The target is a WYL domain-containing protein from Bacteroidales: MPLRRIVIKCTGEQPQYLRALPLHYSQEETEQHDGWSLFGYYLAPTNEFYRKILAPREFMEIVSPEEVRQEYAAILEKMLGQHR

The starting nanobody, numbered sequentially along its chain, is: QVQLVESGGGLVQAGGSLRLSCAASGSTFSSYTLGWYRQAPGKERELVAAILPRGIAVYADSVKGRFTISRDNAKNTVYLQMNSLKPEDTAVYYCNFVGERLGSSGELEPDYWGKGTPVTVSS

In silico complex, binder last:
Amino acid sequence: MPLRRIVIKCTGEQPQYLRALPLHYSQEETEQHDGWSLFGYYLAPTNEFYRKILAPREFMEIVSPEEVRQEYAAILEKMLGQHR
Amino acid sequence: QVQLVESGGGLVQAGGSLRLSCAASGSTFSSYTLGWYRQAPGKERELVAAILPRGIAVYADSVKGRFTISRDNAKNTVYLQMNSLKPEDTAVYYCNFVGERLGSSGELEPDYWGKGTPVTVSS
């Protein structure tokens, strides 16, 4: 599976947690604001990666690339359907 | 306003080496992540290597152990040393300067890209 540049927007307390315990050695906080941050990664978007993004629920959003964002959105849509 | 100029591409026999250079102008170089991508005819552009501001390098599996990315902040230049070249490395190689900042409209600002430098590896 190819290496991808992935950008994640984090809100709430997630930026603090990521600074304390990075998800991946390539982690960089590319923007830091009051209440939210952007984090960049170079990694393959495996199921293990998606599991890590799921744990913090709505406090982490895949911003790019669009293919990875939409693959994650499909997972979330299926989960939503299962709970309706 | 960042301008990126790649150089060092060319024709080389399999097993050979090339060193690509990318010089940046118009902005602070040292605080940004720099990358090399490549695109073969009929294929999508793919990440080859990137180097973070703190000096950590990442590589695509297909080039790990053969290619080395480095930066010279004094010269605002990033390098890609390509050893043990294979025909499958044939592509146009592009230098990339990672933007990834929210603009005034709330959209991510685009990355900056060079014009590309072609590399052909003959068998």

Every structure and every effect on binding described here is a computed prediction, not a measurement.

Is binding lost with L52F/R54K? Yes, predicted binding declines. In the starting binder's CDR2, Leu52 rests against the target's Ser26, Glu28 and Tyr42, while Arg54 forms a salt bridge with target Glu28 and a hydrogen bond to the backbone of Gln27. The variant cannot be placed on the target with confidence. The ring may be too bulky, or lysine a poor stand-in for arginine's branched tip, but the two effects cannot be separated. The starting design remains the template, the best design so far, on which each variant is built.

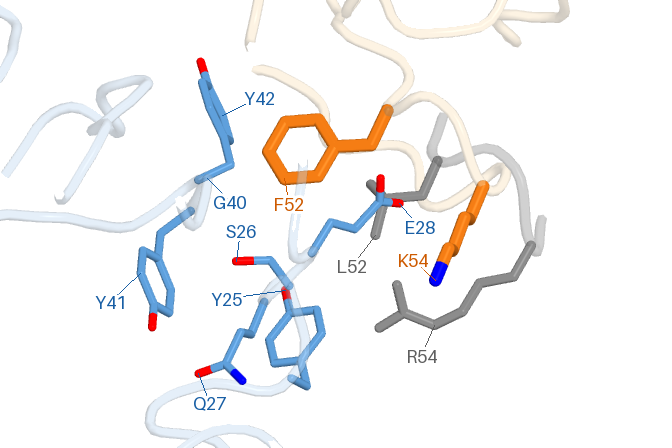
L52F/R54K is shown with old side chains in gray, new ones in orange, and target residues, including Ser26, Gln27, Glu28 and Tyr42, in blue. Throughout, dashed lines are the polar contacts of just the one model drawn; the text follows the consensus of the predictions, so the two can differ.

What is your call on E100N/E107T: keep, cut, or indifferent? Keep; predicted binding improves. In CDR3, Glu100 lay against the target's Arg5 and Val7 and formed a salt bridge with that arginine. Asn100 instead hydrogen bonds to it and reaches target Thr30, through both packing and a backbone hydrogen bond. Binder position 107 has no lasting contact before or after, so Asn100 is the likelier contributor, although neither replacement is tested alone. Both enter the template.

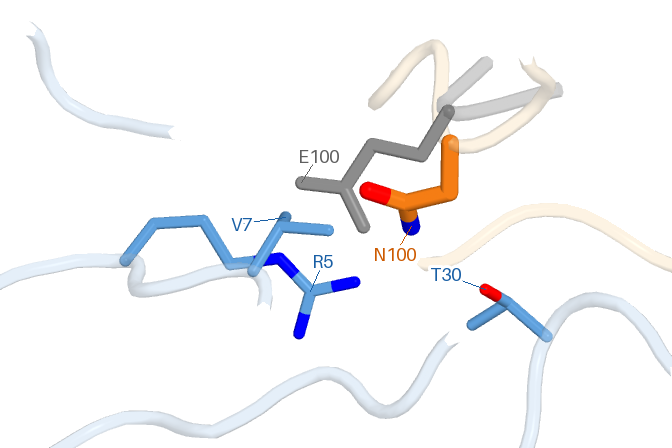
E100N is shown with target Arg5, Val7 and Thr30.

If L52D/L108F were made, would you call the result a stronger or weaker binder? Much weaker, by prediction. The binder's Leu52 covered target Ser26, Glu28 and Tyr42, and its Leu108, in CDR3, met target Val7 and Val63. No reliable arrangement emerges for the variant. Aspartate would put a negative charge near Glu28, and phenylalanine might crowd the valines, so either could be responsible.

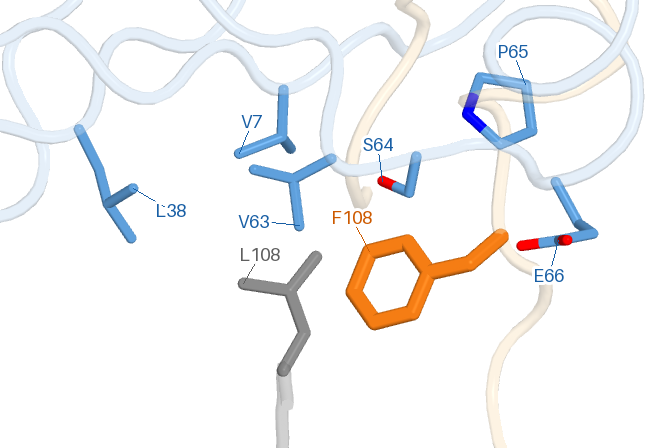
L108F is laid onto the template's pose, near target Val7, Leu38 and Val63.

Does Y59H cost any binding? No, it is predicted to be about the same. This CDR2 position only grazes the target's Leu3 with either ring, which may be why the exchange matters little. The neighbouring binder residue Ala60 gains a contact with that leucine, without evident benefit. The template keeps Tyr59.

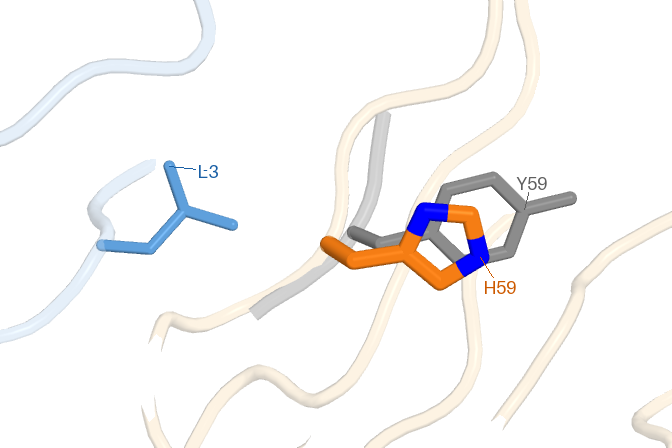
Y59H is shown beside target Leu3.

Would you keep A50Y/I56Y, cut it, or be indifferent? Cut; modelled binding worsens greatly. In CDR2, Ala50 sat against the target's Tyr42 and Ile56 against its Tyr25. With two tyrosines in their place, the complex is no longer confidently predicted. There may be too little room for large rings, especially where only a methyl group stood, but the pair does not reveal which replacement does the harm.

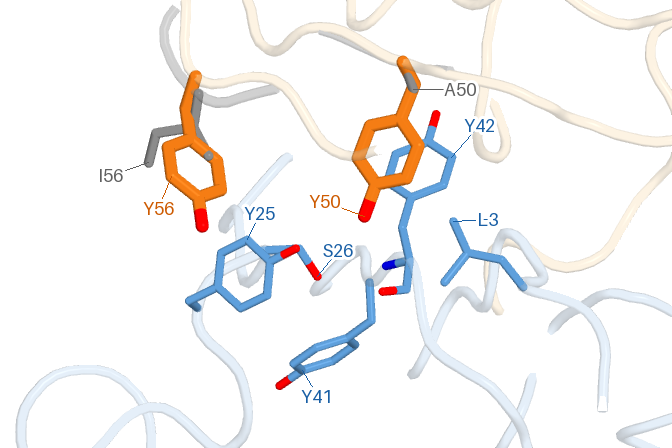
A50Y/I56Y is laid onto the template's pose, near target Leu3, Tyr25 and Tyr42.

Does V98A make a stronger or a weaker binder? A much stronger one, in the prediction. Either side chain at this CDR3 position only brushes the target's Arg5 and Tyr42, and the changes appear further along the loop. The binder's Gly99 gains a backbone hydrogen bond to target Arg5, and its Leu102 now reaches target Lys9 and Val63. Meanwhile binder Asn100 gives up its hydrogen bond to Arg5, and binder Leu108 its contact with Val63. A smaller residue at the base of the loop plausibly lets the rest settle better against the target's strands. Ala98 joins the template.

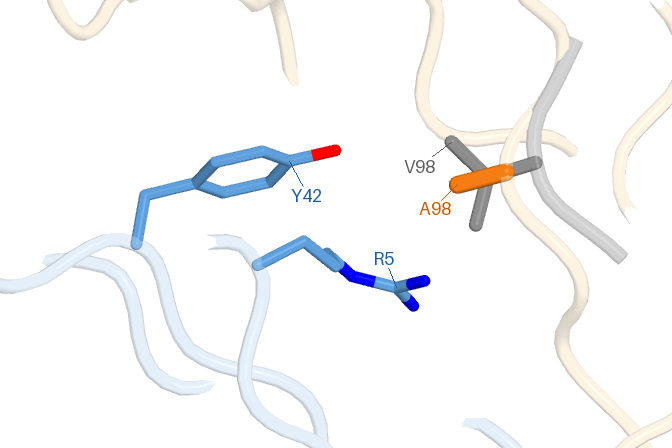
V98A is shown with target Arg5 and Tyr42.

Is binding lost with A57R? Yes, computed binding falls. This CDR2 position hardly meets the target's Tyr25 with either residue, yet CDR3 rearranges. Binder Asn100 engages target Arg5 and Val7, and binder Asp111 forms a salt bridge with Arg5, while the Gly99 and Leu102 contacts that came with V98A disappear. Their loss may account for the decline, though how position 57 causes it is unclear.

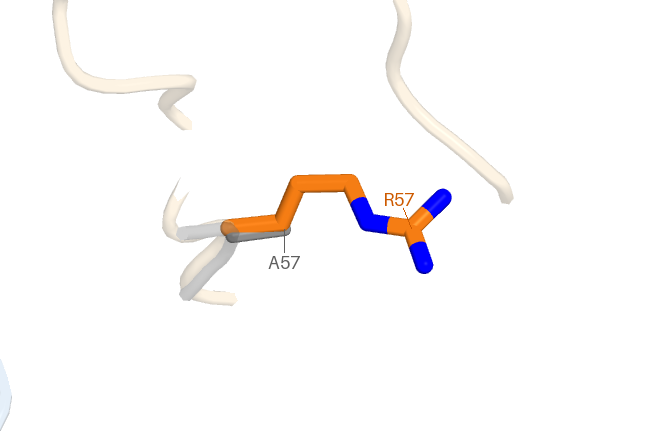
A57R is shown with no target residue close enough to draw.

And A57F at the same position: keep, cut, or indifferent? Cut; predicted binding worsens. Phenylalanine likewise only skims target Tyr25, and the one change elsewhere is an added hydrogen bond from binder Asn100 to target Arg5. The contacts do not explain this result. Ala57 stays.

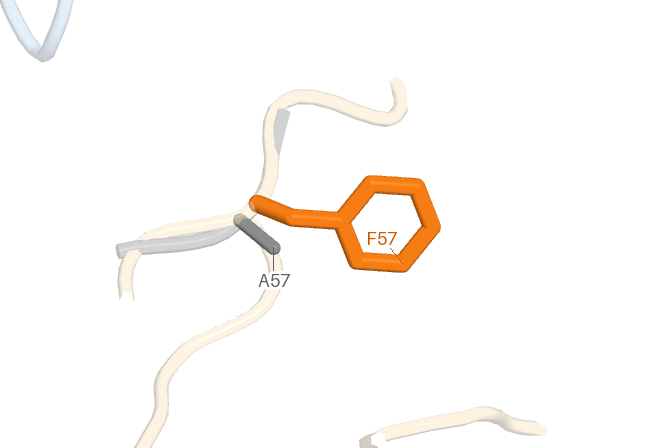
A57F is shown with no target residue within drawing range.

Would you expect N100Q to bind more strongly or more weakly? Neither; the prediction is comparable to before. Glutamine preserves both the packing against target Thr30 and the backbone hydrogen bond to it. The site seems to accept a neutral amide of either length, and the template retains Asn100.

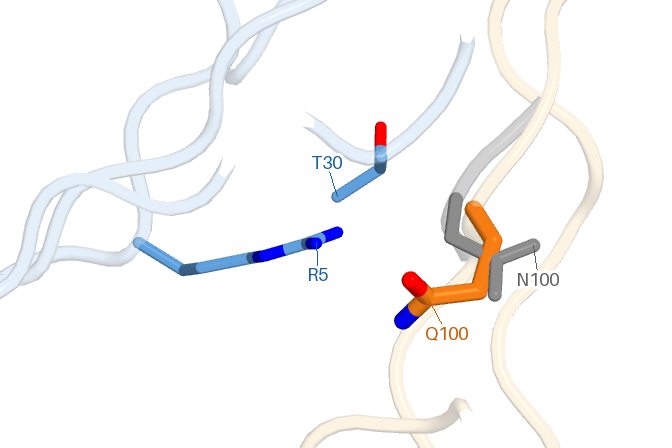
N100Q is shown with target Arg5 and Thr30.

Does binding drop with R54K/N100Y? Yes, it is predicted to drop sharply. Binder Lys54 still touches target Glu28 but lacks the salt bridge that arginine made. Binder Tyr100 keeps the backbone bond to target Thr30, spreads across Arg5, Val7, Thr30, Gly40 and Tyr42, and hydrogen bonds to the last of these. Other contacts appear too, including the salt bridge from binder Asp111 to Arg5. However, the binder's Gly99 lets go of Arg5, and its Leu102 leaves target Lys9 and Val63. More contacts need not mean a better interface, and this pair alone cannot apportion the blame.

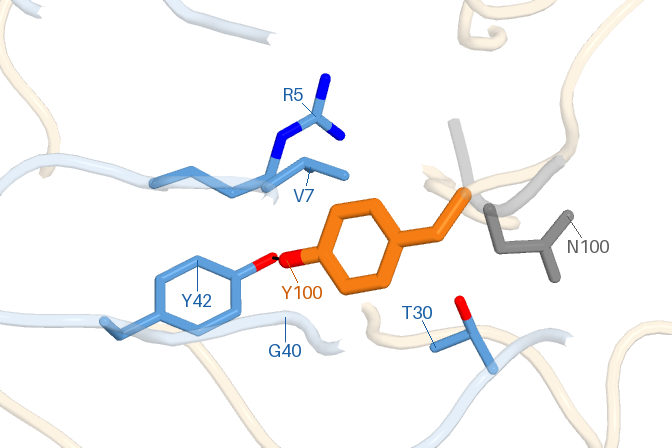
N100Y is shown among target Arg5, Val7, Thr30, Gly40 and Tyr42.

Give me a call on R101S: keep, cut, or indifferent? Cut; computed binding is far worse. Arg101, in CDR3, formed a salt bridge with the target's Glu31. Serine still touches that glutamate and hydrogen bonds to it, but offers no opposite charge. The Gly99 and Leu102 contacts gained with V98A vanish again, and new links from binder Asn100 and Asp111 to target Arg5 do not compensate. The charge pair probably helps hold the loop in place.

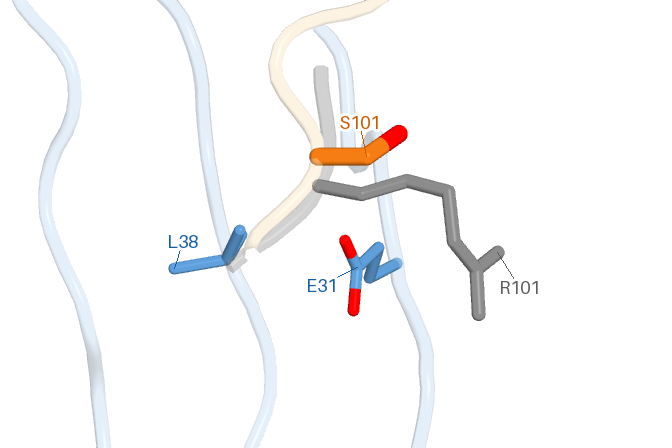
R101S is shown with target Glu31 and Leu38.

If A50M/L102W were made, would the binder be stronger or weaker? It is expected to be far weaker. The binder's Leu102 nestled among target Lys9, Trp36, Leu38 and Val63, with a backbone hydrogen bond to Glu31, and its Ala50 lay against target Tyr42. The variant has no trustworthy docked structure. Both replacements add bulk where the partners already meet, so crowding at either site is a reasonable guess.

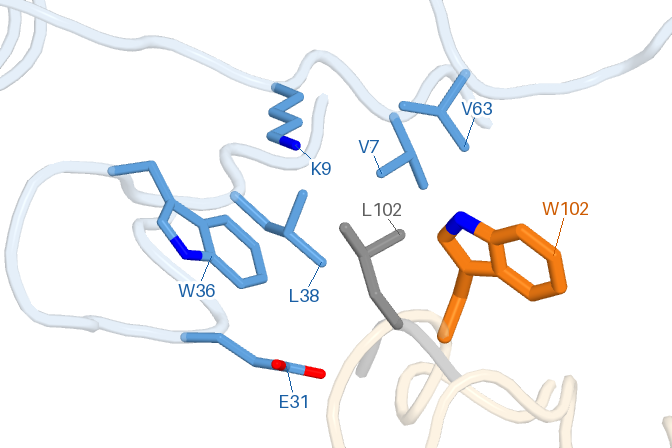
L102W is shown near target Lys9, Glu31, Trp36, Leu38 and Val63.

Is binding lost with N100Y alone? Yes, predicted binding declines steeply, even with the binder's Arg54 intact. Tyrosine keeps asparagine's contacts with target Thr30, adds packing against Arg5, Val7 and Tyr42, and hydrogen bonds to Tyr42. As before, binder Gly99 loses Arg5 and binder Leu102 loses target Lys9 and Val63. The ring appears to win its contacts at the expense of the surrounding loop. It is enough to explain the result of R54K/N100Y, which leaves the effect of R54K itself unknown.

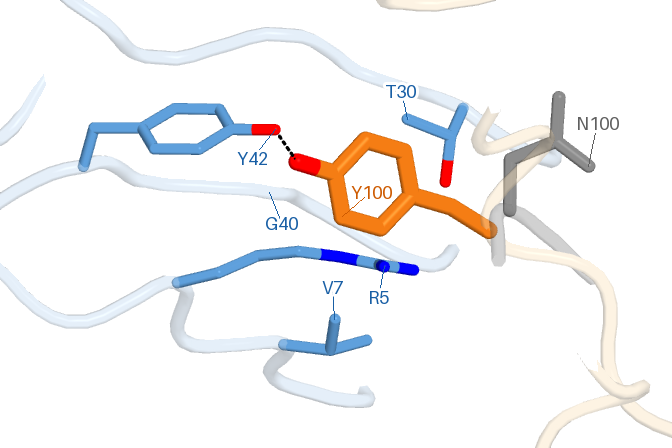
N100Y is shown with target Arg5, Val7, Thr30, Gly40 and Tyr42.

How about N100G: keep, cut, or indifferent? Cut; modelled binding is much worse. Glycine loses both the packing and the backbone hydrogen bond at target Thr30, and binder Leu102 slips off target Lys9 and Val63. Glycine has the atoms to make that backbone bond, so its flexibility and missing side chain probably leave the loop poorly positioned.

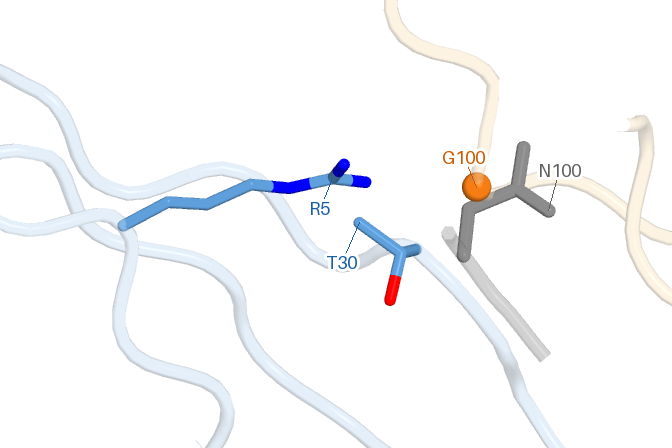
N100G is shown beside target Arg5 and Thr30.

Would L102R give a stronger or weaker binder? Far weaker, according to the prediction. Leucine's packing against target Lys9, Trp36, Leu38 and Val63 is gone, along with its backbone bond to Glu31, and arginine merely grazes target Thr30. The whole binder shifts, and its Leu108 comes away from target Val7. A largely nonpolar patch bordered by a lysine is presumably a poor home for a positive charge.

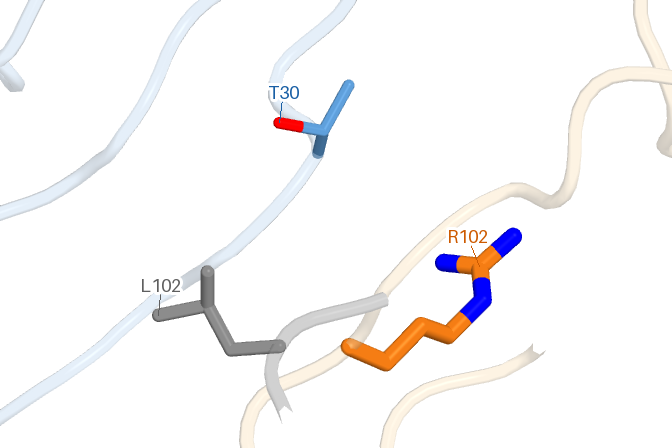
L102R is shown near target Thr30, with the template laid onto the variant's pose.

Does V58E give up binding? Yes, predicted binding falls a long way. Val58, in CDR2, lay against the target's Tyr25 and Tyr42, and with glutamate the binder finds no dependable position. The likely difficulty is that a carboxylate must shed water to sit against these rings and gets little in return.

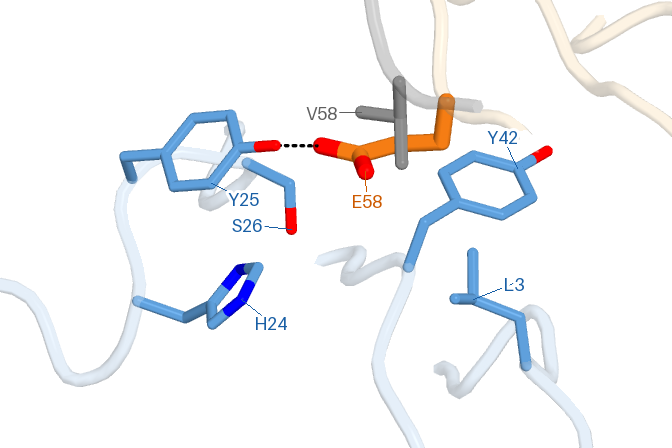
V58E is shown near target Leu3, Tyr25 and Tyr42.

What is your call on A50G: keep, cut, or indifferent? Keep; computed binding improves. Without its methyl group, binder position 50 scarcely touches target Tyr42, but the backbone of Leu34, in CDR1, now hydrogen bonds to that tyrosine. The binder's framework residue Leu47 also reaches target Arg4, and its Leu52 meets target Glu28, although the bond from binder Gly99 to target Arg5 is lost. Removing the methyl may let Tyr42 settle closer, which would fit the poor showing of both pairs that enlarged position 50. Gly50 enters the template.

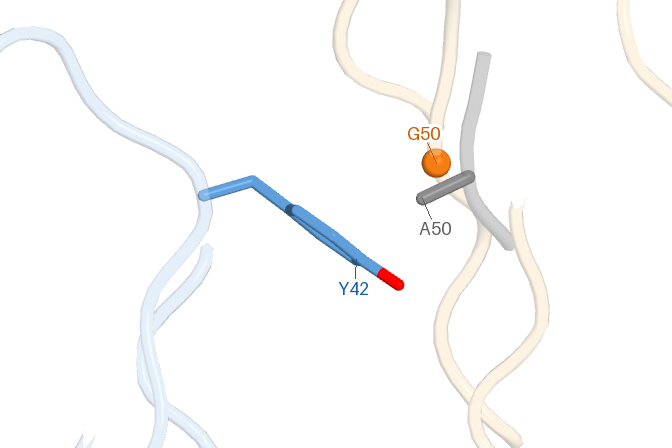
A50G is shown beside target Tyr42.

Is the binder stronger or weaker with A57G/N100F? Much weaker, as modelled. Binder position 57 remains at the fringe of target Tyr25. In this template Asn100 again hydrogen bonds to target Arg5; phenylalanine trades that bond for packing against Arg5 and Val7 while holding on to Thr30. Binder Arg101 loses its salt bridge with target Glu31, and binder Leu102 loses target Lys9. The resemblance to N100Y points toward the ring, though A57G may contribute.

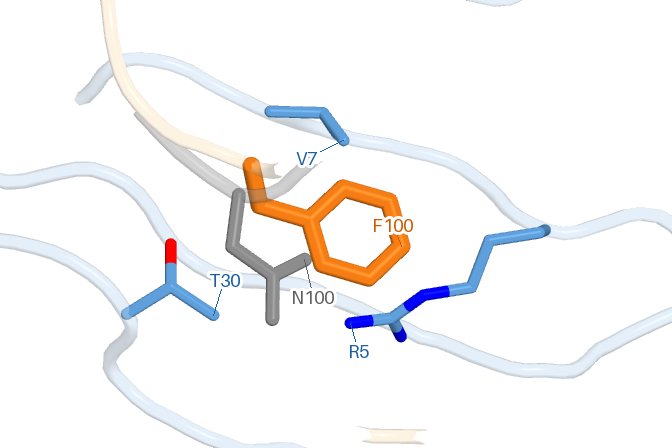
N100F is shown with target Arg5, Val7 and Thr30.

Is binding lost with L108I? Yes, it is predicted to decline. Binder Leu108 touched target Val7, and isoleucine touches both Val7 and Val63, while over in CDR2 Leu52 loses target Glu28. The local contacts do not explain the decline, though branching closer to the backbone might suit the loop less well. Leu108 stays.

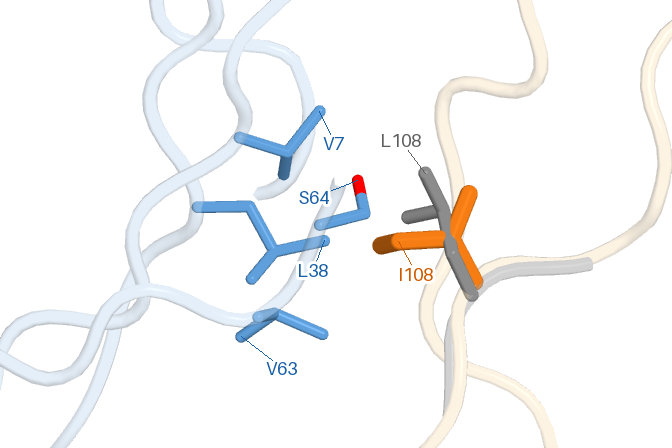
L108I is shown with target Val7, Leu38, Val63 and Ser64.

The best design overall carries A50G/V98A/E100N/E107T. It is predicted to bind far better than the starting nanobody, with a confidently modelled interface, and its sequence is: QVQLVESGGGLVQAGGSLRLSCAASGSTFSSYTLGWYRQAPGKERELVAGILPRGIAVYADSVKGRFTISRDNAKNTVYLQMNSLKPEDTAVYYCNFAGNRLGSSGTLEPDYWGKGTPVTVSS

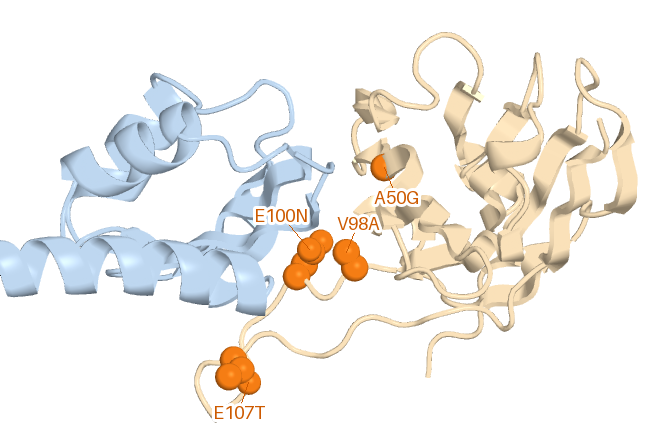
The final complex is shown with the target in pale blue, the binder in pale orange, and side chains that differ from the start as orange spheres.

Against this target, the predictions favor a binder that covers two neighbouring areas. Around the target's Leu3, Tyr25 and Tyr42, they favor aliphatic side chains, supplied by the binder's Leu47, Leu52, Ile56 and Val58. Glycine is preferred at position 50, apparently leaving room for Tyr42 to reach the CDR1 backbone. At the edge of this area, binder Arg54 hydrogen bonds to the backbone of target Gln27, though its importance is never isolated.

Along the target's strands, the predictions favor a CDR3 with a small alanine at 98, a neutral amide at 100 beside target Thr30, and arginine at 101 paired with target Glu31. Leucine suits position 102, against target Lys9, Trp36 and Leu38, and position 108, against target Val7. They disfavor glutamate at binder position 58, arginine at 102, glycine or an aromatic ring at 100, large residues at 57 and, probably, added bulk at 50. Extra contacts are a poor guide here: every variant that gains the salt bridge from binder Asp111 to target Arg5 is predicted to bind worse, while both single replacements that improve predicted binding make a side chain smaller.